The target is a PA3611 family quorum-sensing-regulated virulence factor from Pseudomonadaceae.

Target sequence: MHRWLLMLAPALVAAPLQAQSLKDFELRQTLEQVARQSSEGTPRAINENLLDRGYTVEGDELINHIDVQPRHAAKMRDNPALVREQLTRSVCSNQSYRQLLARGATLRYDFKEYESNRPITSERFETADCTGE

Starting minibinder: MSEDDLEWTEEEKREYQEKLIKAVEEVLADPDFLLPKARENLRELYELLKERYNKGEQLSVPRYVLLGNFVWFYRMMKYFEKLDKKRGGKGKK

The two are predicted to dock like this:
């Protein structure tokens, strides 16, 4: 009458998110080092219209923050495809960026209008953006 | 992050540095684009890039990132200057 119950332990111990977070953690550590070192000397006034505020990391995104004077901000808002085309050329020709993208990073450029902090555009790049088509 | 993370051939690495040197020279040749302190910073990076190129050595990832930013900032701004000239160069009312 009393038989052995199948006492299988639930297979809920190791969630995929924890294994995935170890991979993400290593990449994020790399990106944070790059962001810290690339931000040395920022905020940097490039010219009278552009201020490089440096880099931050959000998840797997390496983010360059750039302030733009209002007159040039309007040009960028009117020509978003042109902005993206120029950035694509820069990102995809940069061997260091290509390496980071291949590891699963996203490169992001956040442009904001100086003083008002109004968003202008945000451009994101992943490895597929550099396949050459 | 180190230079050893690059997996390109030695020839591809040298070609990248050669293209970057020429692009940076274009930025530095414009007397009016950079504010003086930014120009001095770019000149220091440029001299380092040339030195490493001559030694067959790479720059760090952050330095390539910064050099790339100076180049694309310049090209973007010059393109918008061309757009302004086309609009302002039409003197008809």
């Amino acid at each position: 009458m009393h038989r052995w119950l199948l006492m299988l332990a639930p297979a809920l111990v190791a969630a995929p998110l924890q294994a995935q977070s170890l991979k993400d953690f290593e990449l994020r550590q790399t990106l944070e080092q790059v962001a810290r070192q690339s931000s040395e000397g920022t905020p940097r006034a490039i010219n009278e219209n552009l201020l490089d505020r440096g880099y931050t990391v959000e998840g797997d995104e390496l983010i360059n923050h750039i302030d733009v004077q209002p007159r040039h901000a309007a040009k960028m808002r009117d020509n978003p495809a042109l902005v993206r085309e120029q950035l694509t050329r820069s990102v995809c020709s940069n061997q260091s960026y290509r390496q980071l993208l291949a590891r699963g990073a996203t490169l992001r450029y956040d442009f904001k209008e100086y003083e008002s902090n109004r968003p202008i555009t945000s451009e994101r790049f992943e490895t597929a953006d550099c396949t050459g088509e | 992050m180190s230079e050893d993370d690059l997996e390109w051939t030695e020839e591809e690495k040298r070609e990248y540095q050669e293209k970057l040197i020429k692009a940076v020279e274009e930025v530095l040749a414009d007397p009016d684009f950079l504010l003086p302190k930014a120009r001095e910073n770019l000149r220091e990076l440029y001299e380092l890039l040339k030195e490493r190129y001559n030694k067959g050595e790479q720059l760090s990832v952050p330095r390539y990132v910064l050099l790339g930013n100076f180049v694309w900032f310049y090209r973007m701004m010059k393109y918008f200057e061309k757009l302004d000239k086309k609009r302002g160069g039409k003197g008809k009312k």

All structures described here, and all gains, losses and neutral effects, are computed rather than measured.

## Design 1

How does N41K affect the thermodynamic favourability of binding?

Result: It is predicted to go up, and this design becomes the template for further changes. In binder helix 2, N41 only grazes target R44. Lysine puts a positive charge near that arginine, normally a penalty, so the benefit may be indirect: binder N69 gains a hydrogen bond to target Y109, while binder L6 and A38 settle against target R98 and R44, respectively.

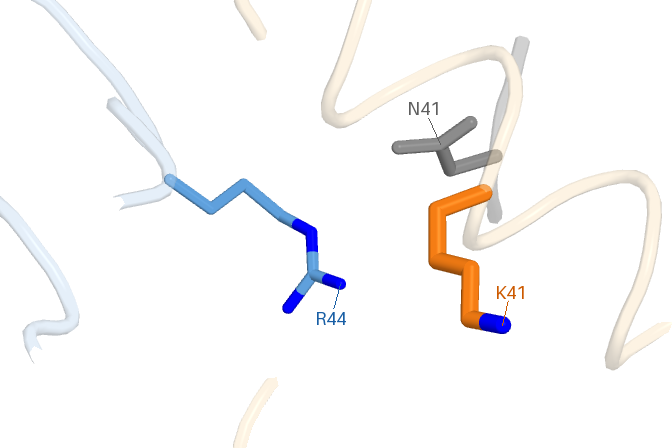
N41K beside target R44, with the old side chain gray, the new one orange and the target blue. Throughout, dashed lines are the polar contacts of just the one model drawn; the text follows the consensus of the predictions, so the two can differ.

## Design 2

With A38L, would the binder hold the target more firmly?

Result: No, far less firmly in the prediction, so the template stays. Both alanine and leucine at this helix 2 position rest against target R44 and I46. The extra bulk finds no new partner, and binder L6 and L66 lose contact with target R98 and S38. Probably only a small side chain fits here.

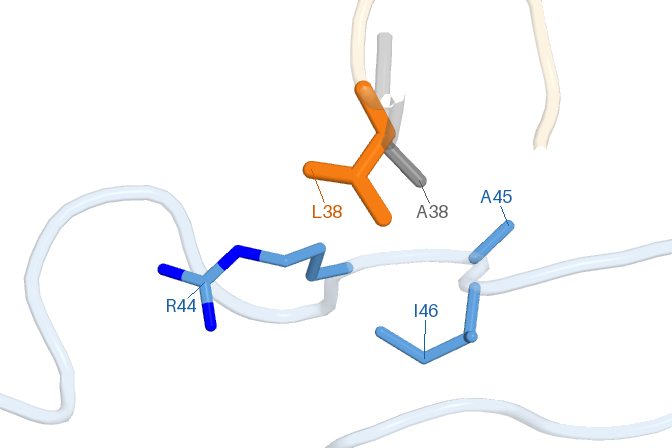
A38L with target R44, A45 and I46.

## Design 3

Before L83Q goes on an order sheet, does it hurt binding?

Result: No, it is computed to be essentially neutral, and is not kept. In helix 3, binder L83 only brushes target N79 and L82, and glutamine makes no lasting contact. There seems to be little to lose at this edge.

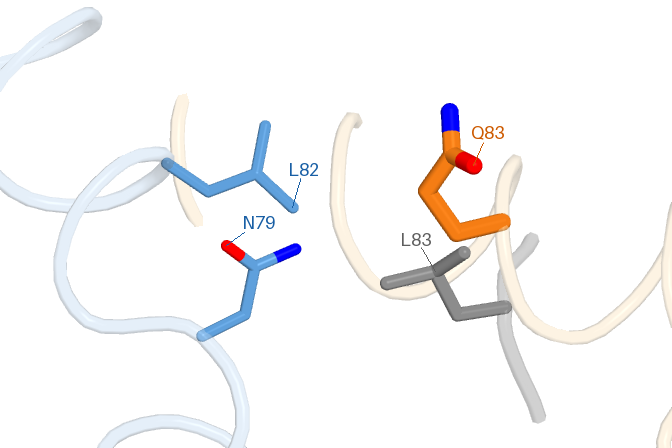
L83Q with target N79 and L82.

## Design 4

What happens to binding if L6D is introduced?

Result: Predicted binding stays put, as does the template. L6, in the binder's N-terminal loop, lies against target R98 and A102. Aspartate still touches A102 and forms a salt bridge with R98, apparently an even trade for the nonpolar contact.

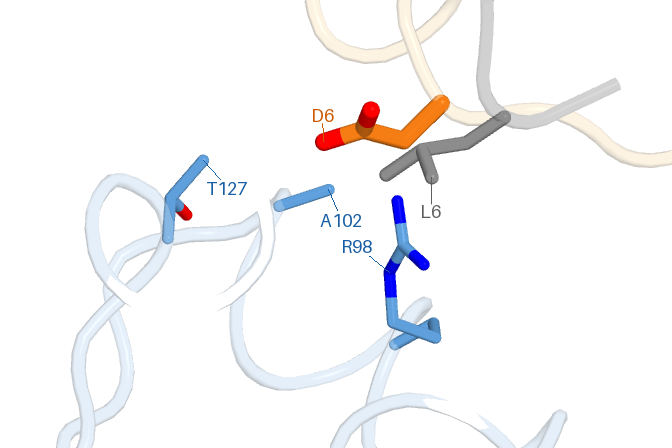
L6D with target R98, A102 and T127.

## Design 5

Could A38W/Q58N/L66S weaken the interaction?

Result: Yes, a large weakening is predicted, and none is kept. Binder W38 meets the same target R44 and I46 as alanine. The shorter binder N58 loses the hydrogen bond to target Q95, and binder S66 gives up leucine's contact with target S38. Crowding at position 38 would agree with A38L, but the three effects cannot be separated.

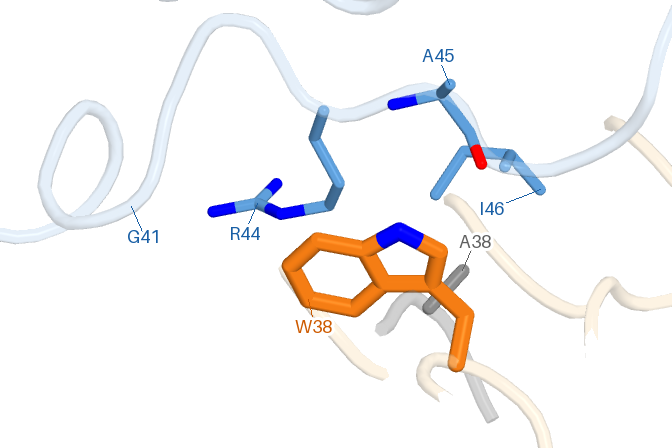
A38W with target G41, R44, A45 and I46.

## Design 6

Should the W72L variant bind worse than the template?

Result: No, it is expected to bind better, and becomes the template. In helix 3, binder W72 sits against target Q86, L87, S90 and F111. Leucine keeps the first three and exchanges F111 for Y109. A medium-sized side chain may fit this partly polar pocket more easily than a broad, rigid indole.

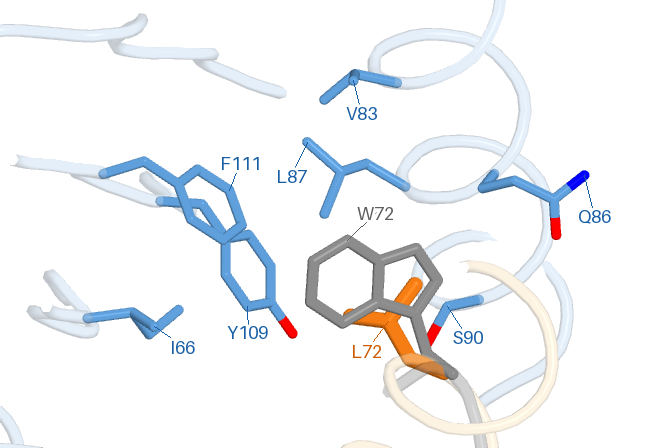
W72L among target Q86, L87, S90, Y109 and F111.

## Design 7

What does Y16E/L72R/D84F do to the favourability of binding?

Result: It goes down in the model, and the changes are dropped. Binder E16 keeps tyrosine's contact with target Q95 but loses N94. Binder R72 hydrogen-bonds to target S90, Y97 and Y109, while binder F84 touches target K75 without aspartate's salt bridge. Losing that ion pair or confining arginine's charge could outweigh the new bonds, though no change is isolated.

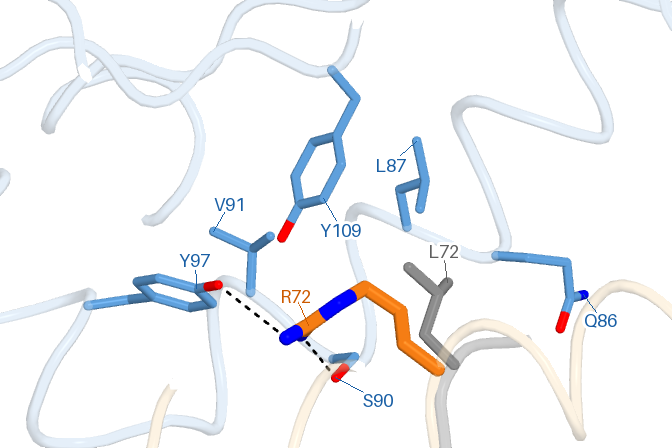
L72R among target L87, S90, Y97 and Y109.

## Design 8

Would K41E/N69H/F73W give the binder a firmer hold?

Result: No, the predicted hold is weaker, and the template stands. Binder E41 replaces a like-charge pairing with a salt bridge to target R44. Binder N69 hydrogen-bonds to target Y55, N64 and Y109, whereas histidine bonds to D52 and N64 and touches I46. At binder position 73, tryptophan keeps target L50 and I66 but trades I46 for F111. Disturbing these helix 3 positions may cost more than the salt bridge returns.

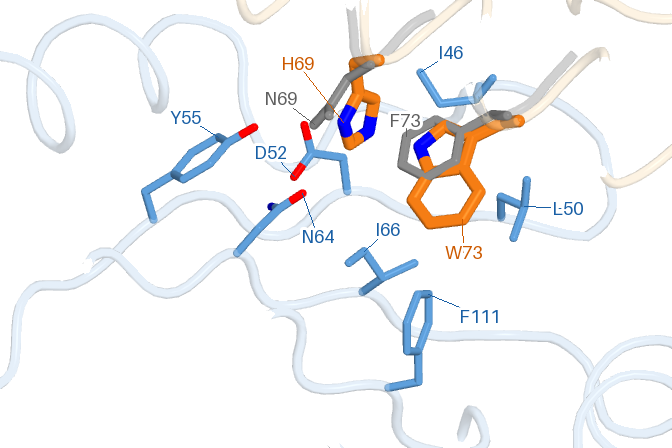
F73W and N69H with target I46, L50, D52, Y55, N64, I66 and F111.

## Design 9

Does L72Q hurt binding to the target?

Result: No, it is modelled as about neutral, and leucine stays. Binder Q72 retains target L87, S90 and Y109 as neighbours and hydrogen-bonds to the last two, while binder N69 loses its own bond to Y109. Glutamine's parity with leucine suggests that moderate size matters more here than hydrophobicity.

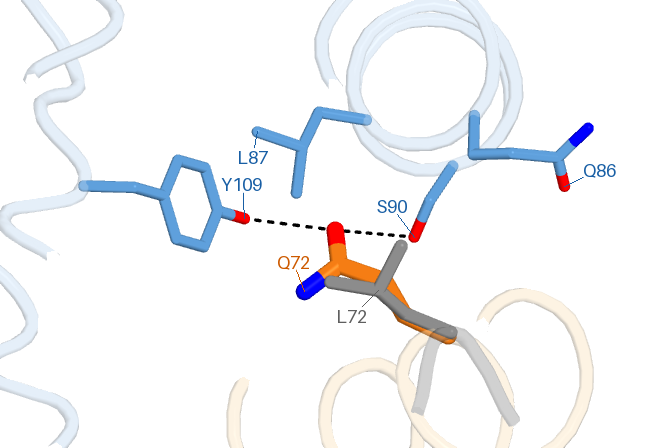
L72Q among target Q86, L87, S90 and Y109.

## Design 10

If K13D is introduced, how does binding respond?

Result: Computed binding hardly moves, and the change is left out. Lysine and aspartate at this helix 1 position both merely skim target Q95, which probably explains why reversing the charge matters so little.

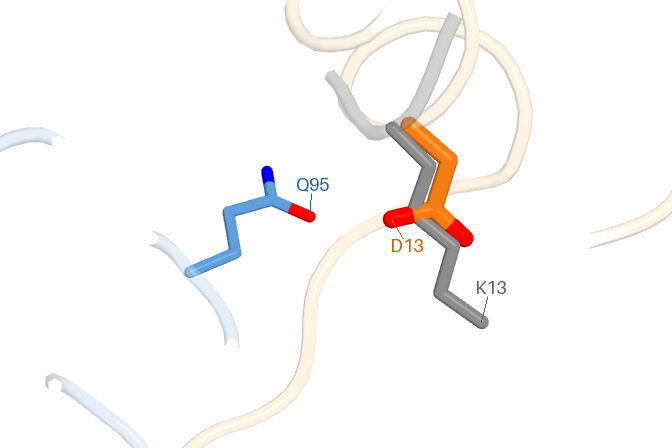
K13D near target Q95.

## Design 11

Could L6F loosen the interaction with the target?

Result: Unlikely; it is predicted to stay similar, and the template keeps L6. Phenylalanine lies against target R98 and A102 just as leucine does. With aspartate also tolerated, this loop position appears undemanding.

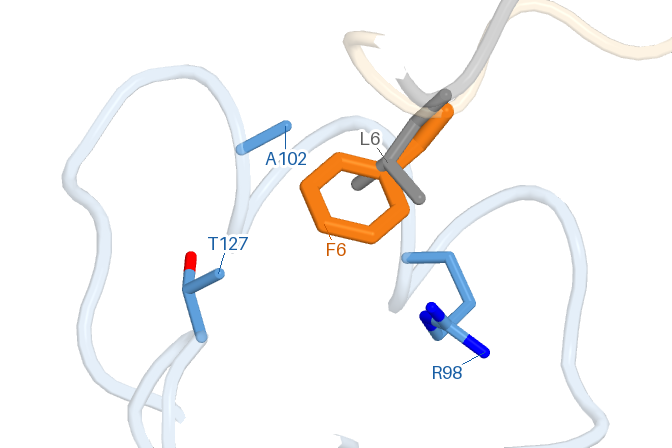
L6F with target R98, A102 and T127.

## Design 12

Is the E3M variant expected to bind worse than the template?

Result: No, the prediction is about the same, and E3 stays. This binder loop residue touches target A102 and R103, and methionine retains only R103. Glutamate forms no salt bridge there, so its charge seems dispensable.

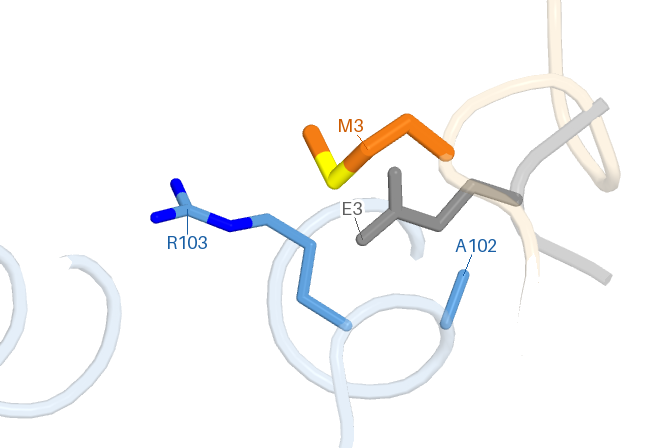
E3M with target A102 and R103.

## Design 13

How is the favourability of binding affected by Y16H?

Result: It is essentially unaffected in the model, so tyrosine remains. Both rings, on binder helix 1, lie against target N94 and Q95. Histidine adds hydrogen bonds to Q95 and the backbone of target S93, but these may only repay the cost of shedding bound water.

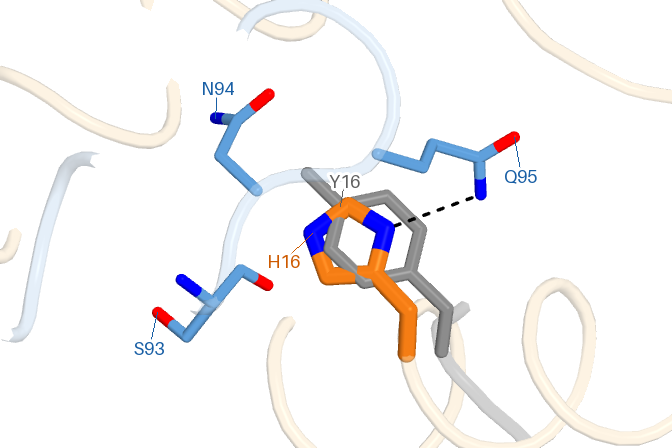
Y16H with target S93, N94 and Q95.

## Design 14

Would a binder carrying L35Q/A38L/D84N hold on more firmly?

Result: No, it is predicted to hold far less firmly, and is set aside. Binder L35 rests against target A45, I46 and N47, with a backbone-to-backbone hydrogen bond to I46; glutamine loses that bond and scarcely reaches the target. Binder L38 still meets target R44 and I46, and binder N84 forfeits the salt bridge to target K75. A38L alone is very costly on an earlier template, so it could account for much of this.

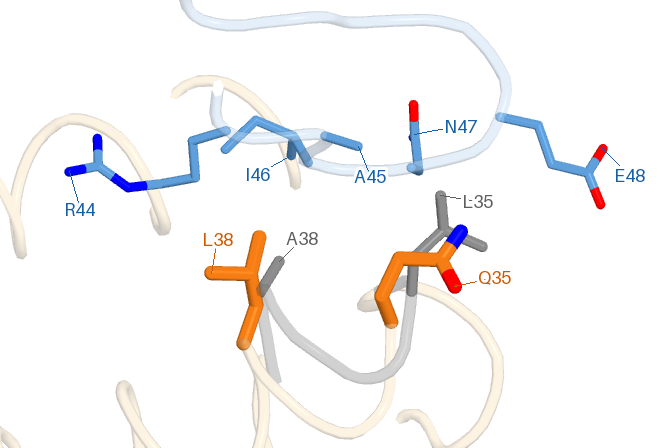
L35Q and A38L along target R44 to E48.

## Design 15

Before L83V is ordered, does binding suffer from it?

Result: No, its predicted effect is about neutral, and the template is unchanged. The shorter valine loses binder L83's faint contact with target N79 and L82. As with glutamine, the loss appears unimportant.

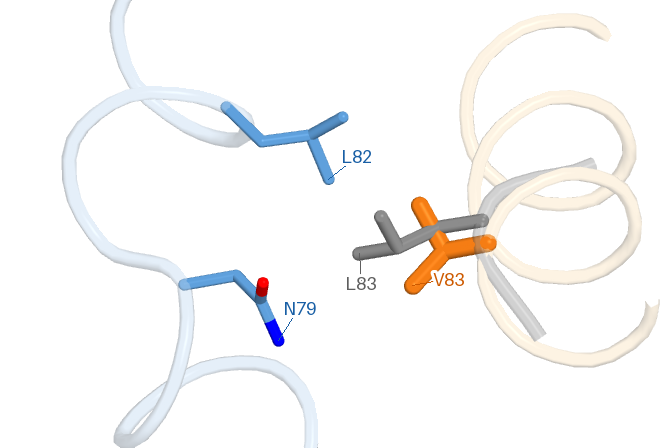
L83V with target N79 and L82.

## Design 16

What happens to binding on introducing L35D?

Result: Modelled binding holds steady, and L35 is retained. Binder D35 loses the packing against target I46 and N47 but keeps A45 and the backbone hydrogen bond to I46. This loop may therefore depend more on its backbone pairing than on a hydrophobic side chain at position 35.

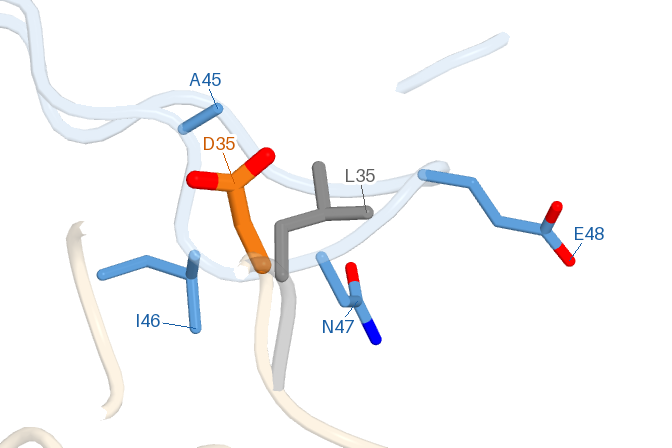
L35D with target A45, I46, N47 and E48.

## Design 17

Could V61M/M77H/Y79E weaken the interaction?

Result: Unlikely; these helix 3 changes are predicted to strengthen it, and all are kept. Binder M61 preserves valine's contacts with target V34 and S96 and extends to Q99 and L100. Binder H77 gives up methionine's contact with target H72 and only grazes N47. Binder E79 keeps tyrosine's partner, target L82, and adds Q86. The longer reach of M61 is a plausible contributor, but no design tests it alone.

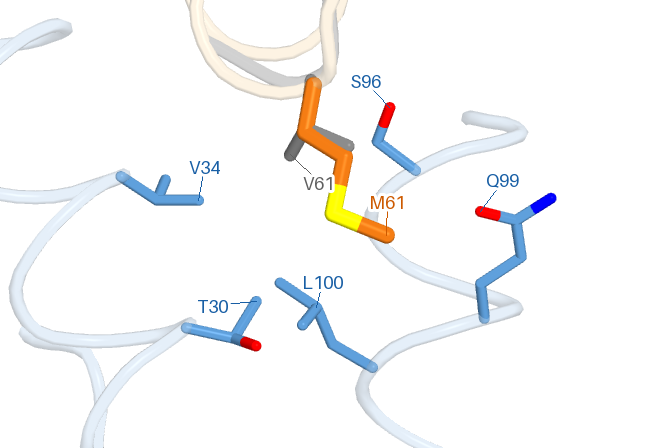
V61M with target T30, V34, S96, Q99 and L100.

## What the target wants

The best design of the series carries N41K/V61M/W72L/M77H/Y79E. It is predicted to bind far better than the start, with a confidently modelled interface.

Final sequence: MSEDDLEWTEEEKREYQEKLIKAVEEVLADPDFLLPKAREKLRELYELLKERYNKGEQLSMPRYVLLGNFVLFYRMHKEFEKLDKKRGGKGKK

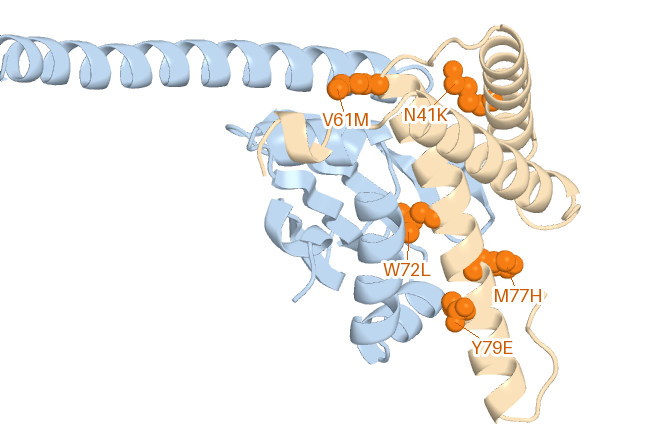
The final complex, with the target pale blue, the binder pale orange and side chains that differ from the start as orange spheres.

The predictions favor an interface carried mainly by binder helix 3. Its hydrophobic residues cover a long stretch of the target: M61 on target V34 and L100, V65 on target Y55 and Y97, F70 and F73 around target I46, and F80 by target M76 and L82. Binder position 72 does best with a medium-sized, uncharged side chain, leucine or glutamine. Binder N69, bonding to target Y55, N64 and Y109, and binder D84, pairing with target K75, look worth keeping, though each is changed only in combination.

Outside that helix, the predictions favor alanine at binder position 38, lysine over asparagine at 41, and a residue at 35 that preserves the backbone bond to target I46. Binder positions 3, 6, 13 and 83 are indifferent to the changes tried, and 16 accepts tyrosine or histidine. The clearest thing to avoid is bulk at position 38, followed by tryptophan at 72. Extra hydrogen bonds or salt bridges do not by themselves promise better predicted binding.